Designing a nanobody against a heavy-metal-associated domain protein

The target is a heavy-metal-associated domain-containing protein from a Kiritimatiellia bacterium, and the sequence used here may be one domain of it.

Target sequence: MMKFTPKTLIFMVSLIAASTGCYRNDTRTLVFDVPALRSQACSDSLQNAMKMIDGVQTVEADLAQGKLTVTFDGLKLGIKNVEYVILGAGFDVNGSPGVASAKAQLPPECR

Starting nanobody, 113 residues: QVQLQESGGGLVQAGGSLRLSCAASGNILSTGIVGWYRQAPGKEREFVAAIMVDDSPIYADSVKGRFTISRDNAKNTVYLQMNSLKPEDTAVYYCASINKGYWGQGTQVTVSS

Computed backbone of the complex, before any changes:
Amino acid sequence: MMKFTPKTLIFMVSLIAASTGCYRNDTRTLVFDVPALRSQACSDSLQNAMKMIDGVQTVEADLAQGKLTVTFDGLKLGIKNVEYVILGAGFDVNGSPGVASAKAQLPPECR
Amino acid sequence: QVQLQESGGGLVQAGGSLRLSCAASGNILSTGIVGWYRQAPGKEREFVAAIMVDDSPIYADSVKGRFTISRDNAKNTVYLQMNSLKPEDTAVYYCASINKGYWGQGTQVTVSS
Repeated sequence: MMKFTPKTLIFMVSLIAASTGCYRNDTRTLVFDVPALRSQACSDSLQNAMKMIDGVQTVEADLAQGKLTVTFDGLKLGIKNVEYVILGAGFDVNGSPGVASAKAQLPPECR
Repeated sequence: QVQLQESGGGLVQAGGSLRLSCAASGNILSTGIVGWYRQAPGKEREFVAAIMVDDSPIYADSVKGRFTISRDNAKNTVYLQMNSLKPEDTAVYYCASINKGYWGQGTQVTVSS
């Protein structure tokens, strides 16, 4: 009974596993310099915007240094996309100015 | 205060097209990050597409190649062109100002087989 053995079933599972072994994952973690990121309110505002974008996995703020650490799926997002979310929220990032109209709507302590 | 208004939803046969519009007062959509999201009954709201401050788009994998997001800054309006619609695209579609956290009230899209 060659077509119905446990070894045939194991072989088919092994083929599936070999298929999945070709899957790529391009997870990236980068630190962004966000000088105005100095209070929990600023951090909450920026993290909420970041989490709305598909591909963002974790967002961690360092309020003492004004730095944002973002882990994201590099197959879905480029570094520029992440920067544009920060700029679009009104924050300066890595020396680039945030969008002025968005900055004007931030709490004063975040400008 | 929420001032986003979606329009363009409706009933369409599979393979058809719809164009959704998101309008707002002022310039809230012309200078920010705007996204489209959808929620089918009994499912979590999911990302569809977003347009960045430089007009570069991002798409969910499930809609890439079929949907196109665009912005008309003169009209303060963001569009979602939906082509080759499938029954699984049936949902309430919401536009959002991502940088402000504002949501529209949604427009129903129903795709029949």

Numbering runs sequentially along each chain, not by an antibody scheme. The site is largely helical and includes target N81, Y84, V85, G88 and A89, a patch from A49 to D54, and a stretch from V99 to Q105. The binder's CDR1 and CDR2 loops meet the helix around target Y84 and V85, its framework covers target M52, and CDR3 reaches all three regions.

All structures and binding changes here come from computer prediction, with nothing measured in a laboratory. Each design edits the reference, the best binder so far, which is initially the starting nanobody. Edits carry forward only when a design becomes the reference.

Problem 1. How does the binder fare with I to V at position 58 in CDR2 and N to L at position 99 in CDR3?

Solution. It comes out behind in the prediction, with no reliable placement on the target. In the reference, binder I58 rests against target L77 and N81, and binder N99 hydrogen-bonds to the backbone of target G88. Valine is shorter and leucine's side chain cannot make that bond, so either edit could be responsible.

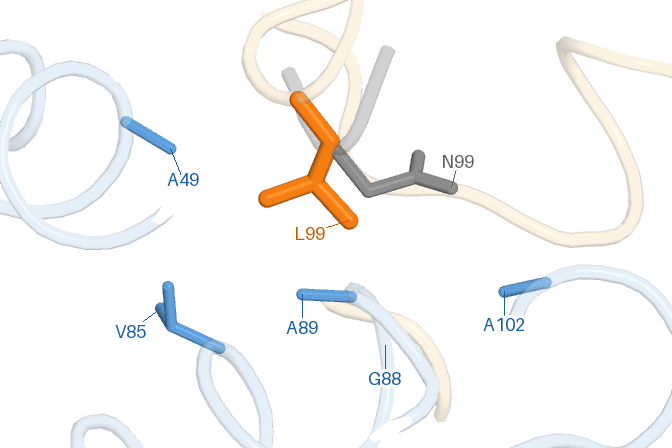
N to L at position 99 near target V85, G88 and A89, with the old side chain gray, the new one orange and target residues blue. Dashes in these pictures mark polar contacts in a single prediction; the text counts only contacts that most of the models share.

Problem 2. What follows from V to M at position 53 in CDR2?

Solution. Predicted binding is weaker. Methionine keeps valine's contacts with target Y84 and V99 and adds L87 and G88. However, binder T31 loses its hydrogen bond to target S101, and packing by other binder residues on target G88 and A89 is lost. The longer side chain may unsettle the neighboring loops.

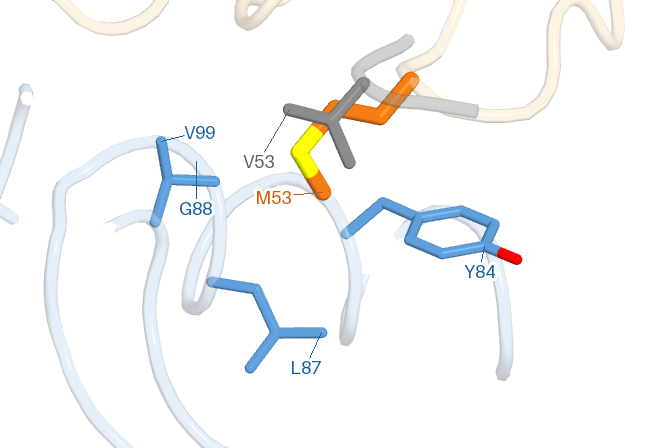
V to M at position 53, with target Y84, L87, G88 and V99.

Problem 3. What happens with D to G at position 54 in CDR2 and K to R at position 100 in CDR3?

Solution. The design falls behind in the prediction. Binder D54 hydrogen-bonds to and lies against target Y84, whereas glycine makes no lasting contact, and binder V53 also leaves that ring. Arginine only grazes target Q105, where lysine packs. Either loss could matter.

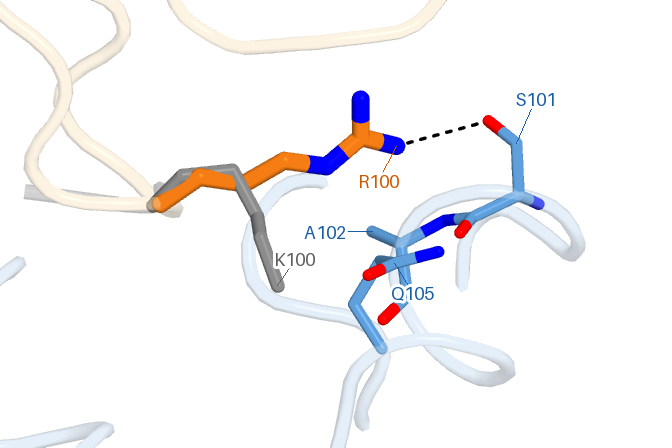
K to R at position 100, with target S101, A102 and Q105.

Problem 4. What is the effect of I to N at position 33 in CDR1?

Solution. Predicted binding is stronger, and this design becomes the reference. Isoleucine sits against target V85 and G88, while asparagine hydrogen-bonds to the backbone of target Y84. Binder N99 also shifts its backbone bond from target G88 to V85. Glycine leaves a helix's backbone exposed, which may explain why an amide suits this spot.

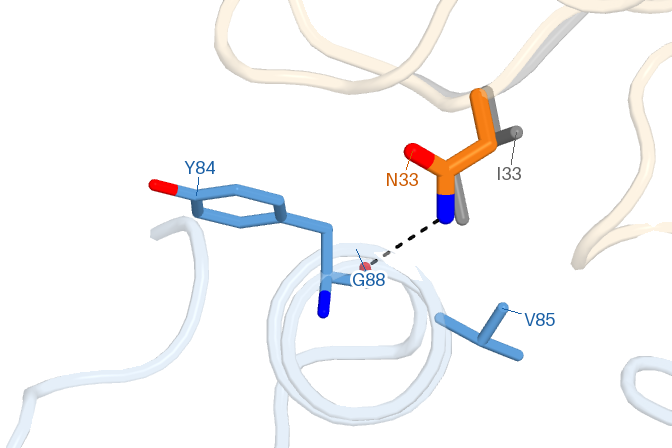
I to N at position 33, with target Y84, V85 and G88.

Problem 5. How do I to Y at position 58 and N to R at position 99 perform together?

Solution. The design comes out far behind in the prediction, and its docking is uncertain. Tyrosine may crowd the space beside target L77 and N81, and arginine may be too long to copy asparagine's bond to the target V85 backbone.

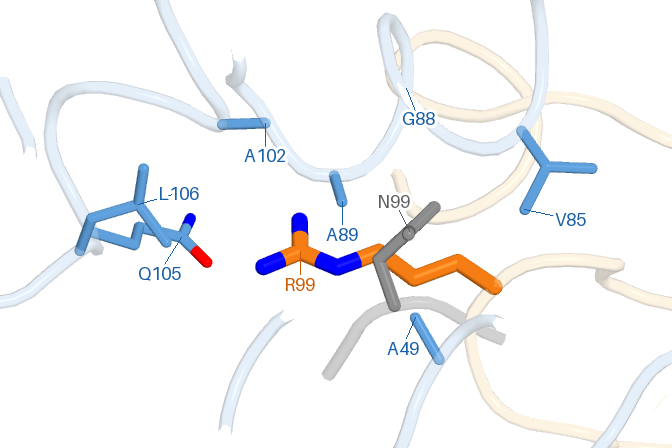
N to R at position 99, with target V85, G88, A89 and Q105.

Problem 6. What about N to F at position 33 with D to V at position 54?

Solution. Predicted binding is much weaker, and no dependable pose emerges. Both original residues hydrogen-bond to target Y84, binder N33 reaching its backbone. Neither hydrophobic side chain can do so, a plausible cause of the drop.

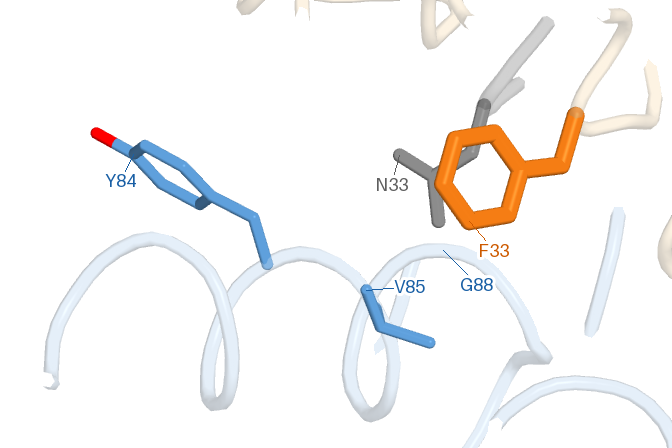
N to F at position 33, with target Y84, V85 and G88.

Problem 7. CDR2 takes D to N at position 54 and S to G at position 56. What results?

Solution. The prediction puts this design far behind, without a trustworthy pose. Asparagine keeps aspartate's shape but removes the charge beside target Y84. Binder S56 only brushes target N81 and Y84, yet glycine could loosen the loop. The two effects cannot be separated.

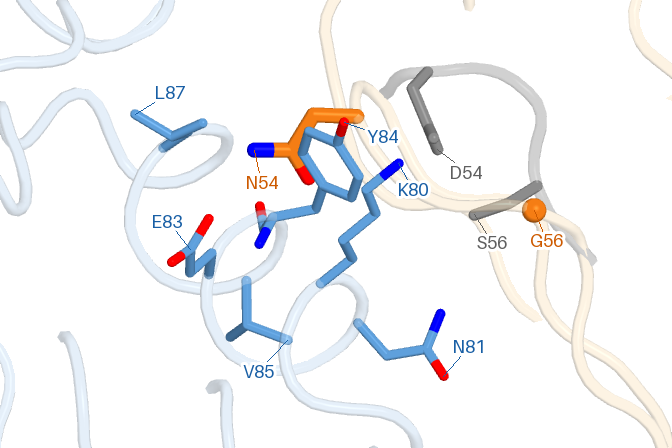
D to N at position 54 and S to G at position 56, overlaid on the reference pose near target N81 and Y84.

Problem 8. How does the binder respond to N to M at position 33 and G to R at position 101 in CDR3?

Solution. Its predicted binding is weaker. Unlike glycine, arginine engages the target, hydrogen-bonding to N48 and lying against M52. Methionine touches target V85 and G88, but the bonds from binder positions 33 and 99 to the helix backbone disappear. That loss seems to outweigh the new contacts.

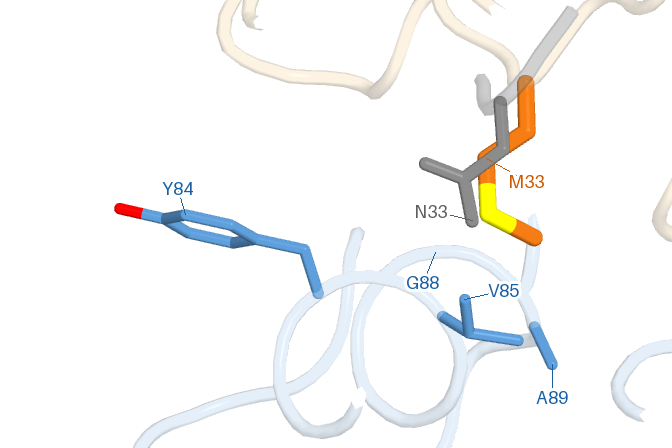
N to M at position 33, with target Y84, V85, G88 and A89.

Problem 9. What comes of V to M at position 53 with P to T at position 57, both in CDR2?

Solution. The design comes out ahead in the prediction and becomes the reference. Methionine adds target L87 to valine's contacts with Y84 and V99, while neither residue at binder position 57 holds a steady contact. Since the same methionine falls behind in design 2, its value may depend on binder N33 or on a loop freed of proline.

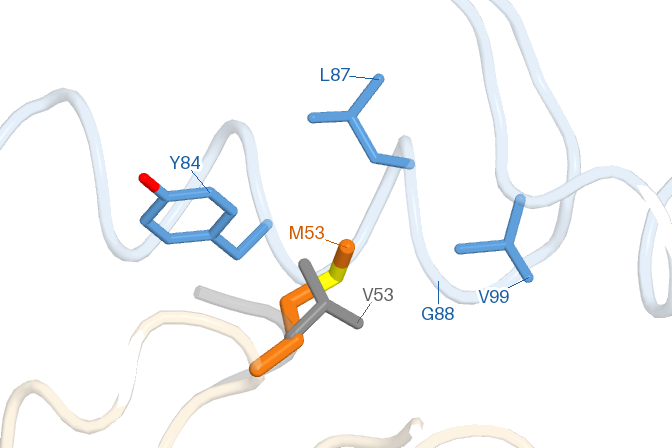
V to M at position 53, with target Y84, L87, G88 and V99.

Problem 10. Where do D to R at position 54 and S to T at position 56 leave the binder?

Solution. They leave it far behind in the prediction, with no clear pose. In the reference, binder D54 hydrogen-bonds to target Y84, and binder S56 now bonds to target N81. A long, oppositely charged side chain could disrupt the first bond, and an added methyl group the second.

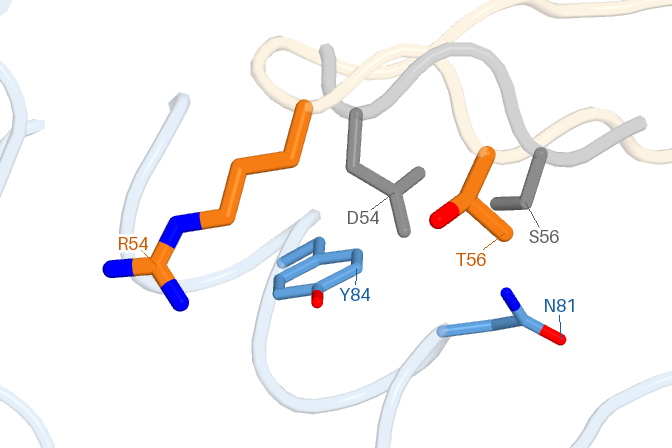
D to R at position 54 and S to T at position 56, with target N81 and Y84.

Problem 11. What happens with N to F at position 33 and M to T at position 52 in CDR2?

Solution. Predicted binding is far weaker, and the binder cannot be placed reliably. Phenylalanine lacks the amide that bonds to the target Y84 backbone, and threonine may be too small to replace methionine against target I53 and N81.

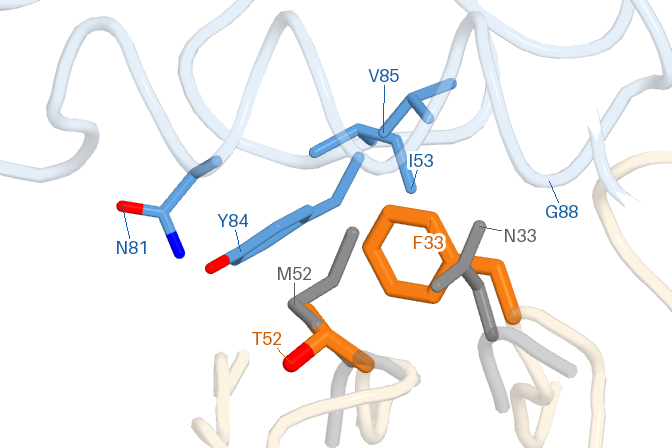
N to F at position 33 and M to T at position 52, with target I53, N81, Y84 and V85.

Problem 12. How does D to Y at position 54 fare alongside A to R at position 96 in CDR3?

Solution. The pair comes out far behind in the prediction. Tyrosine still lies against target Y84 but loses aspartate's hydrogen bond, while arginine presses on target M52, which alanine hardly reaches. The missing bond, or a charge beside a hydrophobic residue, may cost more than the added packing returns.

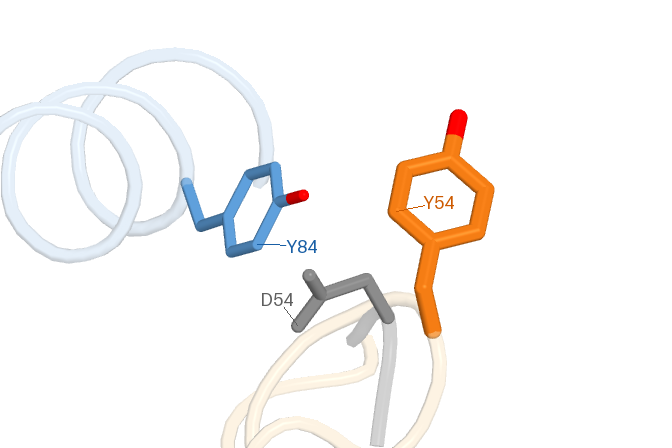
D to Y at position 54, with target Y84.

Problem 13. What do N to S at position 33 and D to S at position 54 do?

Solution. They make predicted binding much weaker and leave the pose uncertain. Serine can form hydrogen bonds, but it may be too short to reach target Y84 as the original residues do. Polarity alone seems insufficient for at least one of these positions.

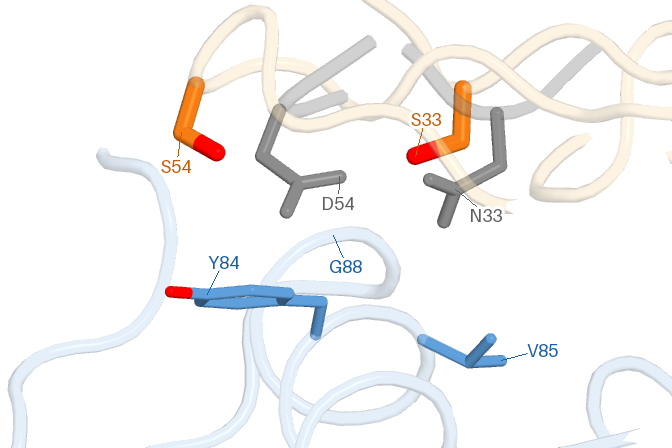
N to S at position 33 and D to S at position 54, with target Y84, V85 and G88.

Problem 14. What is the effect of I to V at position 58 on its own?

Solution. Predicted binding is far weaker. Valine keeps the contact with target L77 but loses N81, and binder I98 parts from target I53. Only one methylene group is removed, which suggests that isoleucine's full length is needed to fill this space.

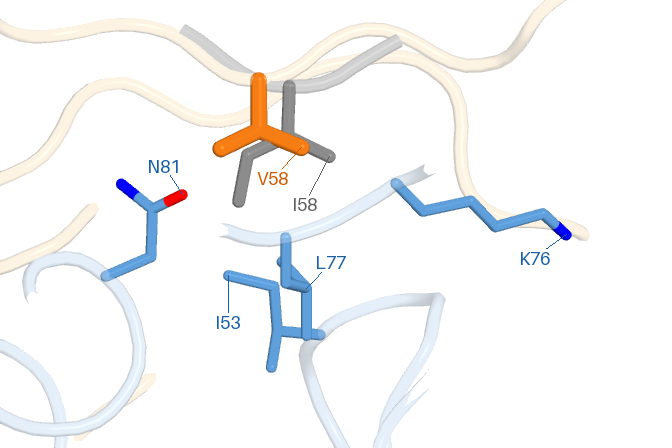
I to V at position 58, with target I53, K76, L77 and N81.

Problem 15. How do M to I at position 52 and K to T at position 100 compare with the reference?

Solution. This design comes out ahead in the prediction and is the new reference. Isoleucine keeps target N81 and trades target I53 for Y84 and V85, while threonine gives up lysine's hydrogen bond to target Q105. Binder T31 gains a bond to target S101, and binder N33 moves its backbone bond to target V85 and meets G88. A branched side chain may seat the helix better, though neither edit is tested alone.

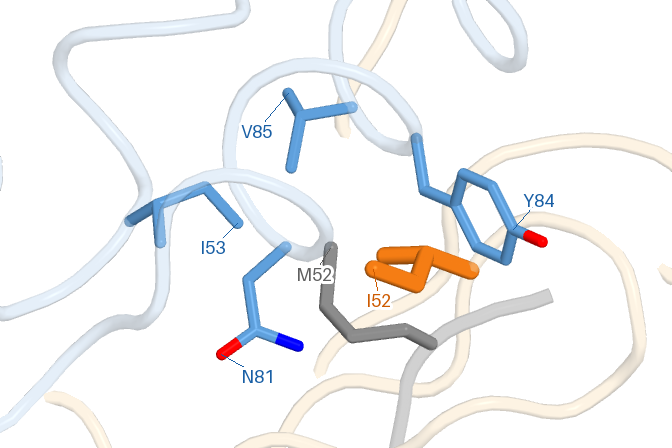
M to I at position 52, with target I53, N81, Y84 and V85.

Problem 16. What follows from N to I at position 33 and T to K at position 100, both starting residues?

Solution. The design drops far behind in the prediction. Isoleucine covers target V85, G88 and A89, and lysine returns to target Q105, but binder positions 33 and 99 lose their bonds to the helix backbone. Together with design 4, this points to the loss of asparagine as a likely cause.

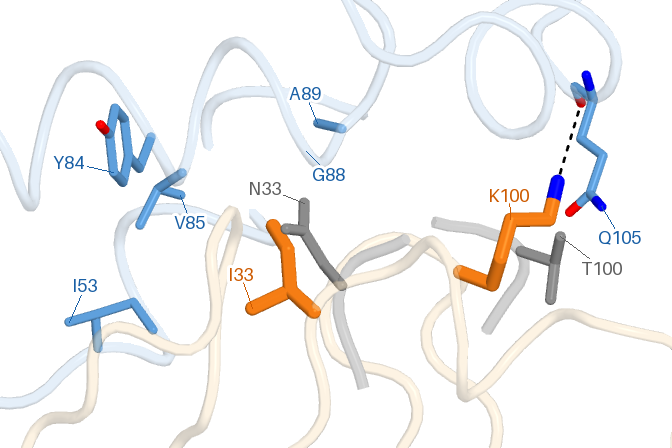
N to I at position 33 and T to K at position 100, with target V85, G88, A89 and Q105.

Problem 17. What about M to I at position 53 with I to V at position 98 in CDR3?

Solution. Predicted binding is much weaker. Both new residues keep the old partners, with isoleucine adding target G88 and valine adding target I53. Elsewhere some contacts form, but binder N33, I52 and S56 lose their packing on target G88, V85 and Y84, respectively. These mixed changes do not readily explain so large a drop.

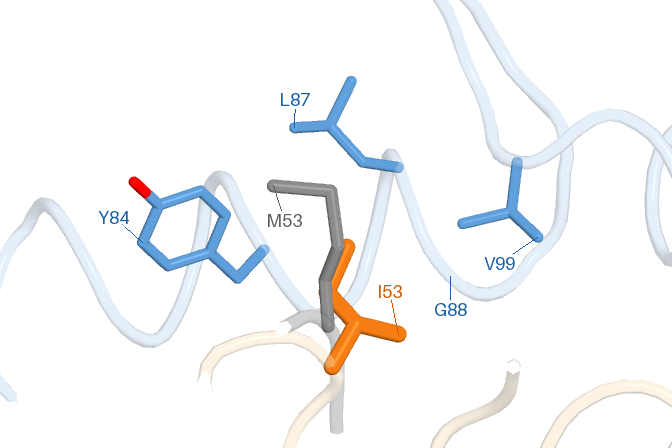
M to I at position 53, with target Y84, L87, G88 and V99.

Problem 18. What does T to S at position 57 do?

Solution. Predicted binding is essentially unchanged, so the reference stays. Threonine only skims target N81 and serine makes no lasting contact, consistent with a position at the edge of the interface.

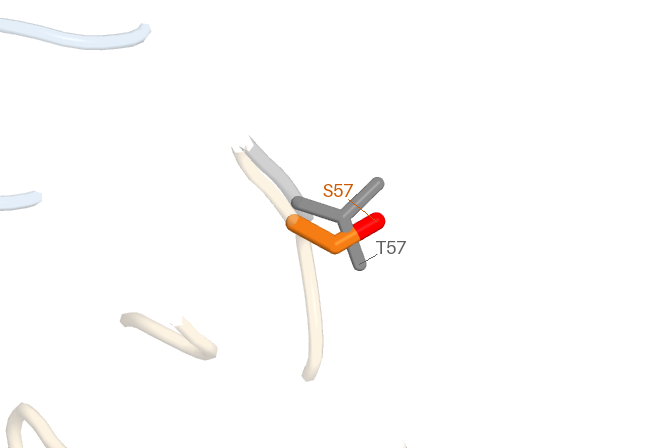
T to S at position 57, with no target residue near enough to draw.

The best overall is design 15, which comes out far ahead of the start in the prediction and has a confidently modelled interface. It carries I to N at position 33, M to I at position 52, V to M at position 53, P to T at position 57 and K to T at position 100.

Final sequence: QVQLQESGGGLVQAGGSLRLSCAASGNILSTGNVGWYRQAPGKEREFVAAIIMDDSTIYADSVKGRFTISRDNAKNTVYLQMNSLKPEDTAVYYCASINTGYWGQGTQVTVSS

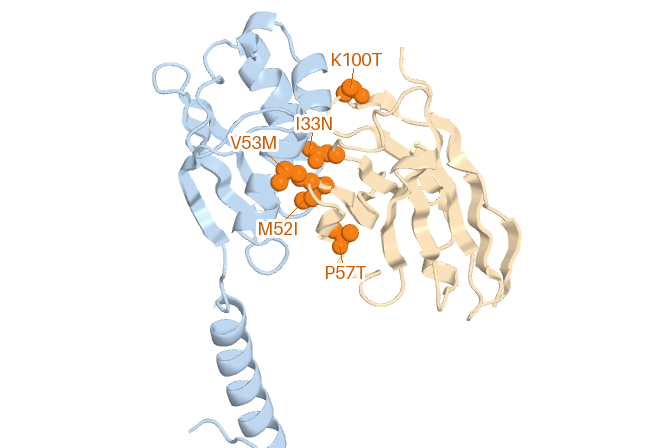
The final complex, with the target pale blue, the binder pale orange and side chains that differ from the start as orange spheres.

The predictions favor a binder that combines hydrogen bonds and close hydrophobic packing along the target helix from N81 to A89. The clearest preferences, each supported by a single edit, are asparagine at binder position 33 for the helix backbone and isoleucine at position 58 for target L77 and N81. Paired edits support hydrophobic I52 and M53 in the binder around target Y84, and suggest keeping binder D54 beside that ring and binder N99 at the helix backbone.

The rest of the modelled interface rests on binder Y37, I98 and W103 around target M52, binder T31 bonded to target S101, and a salt bridge from binder D61 to target K76. Binder position 57 accepts either small hydroxyl side chain. The predictions disfavor hydrophobic residues at position 33, a shorter side chain at position 58, and added packing that comes at the expense of hydrogen bonds to the helix. Every design that replaces binder D54 also falls behind, though always in the company of a second edit.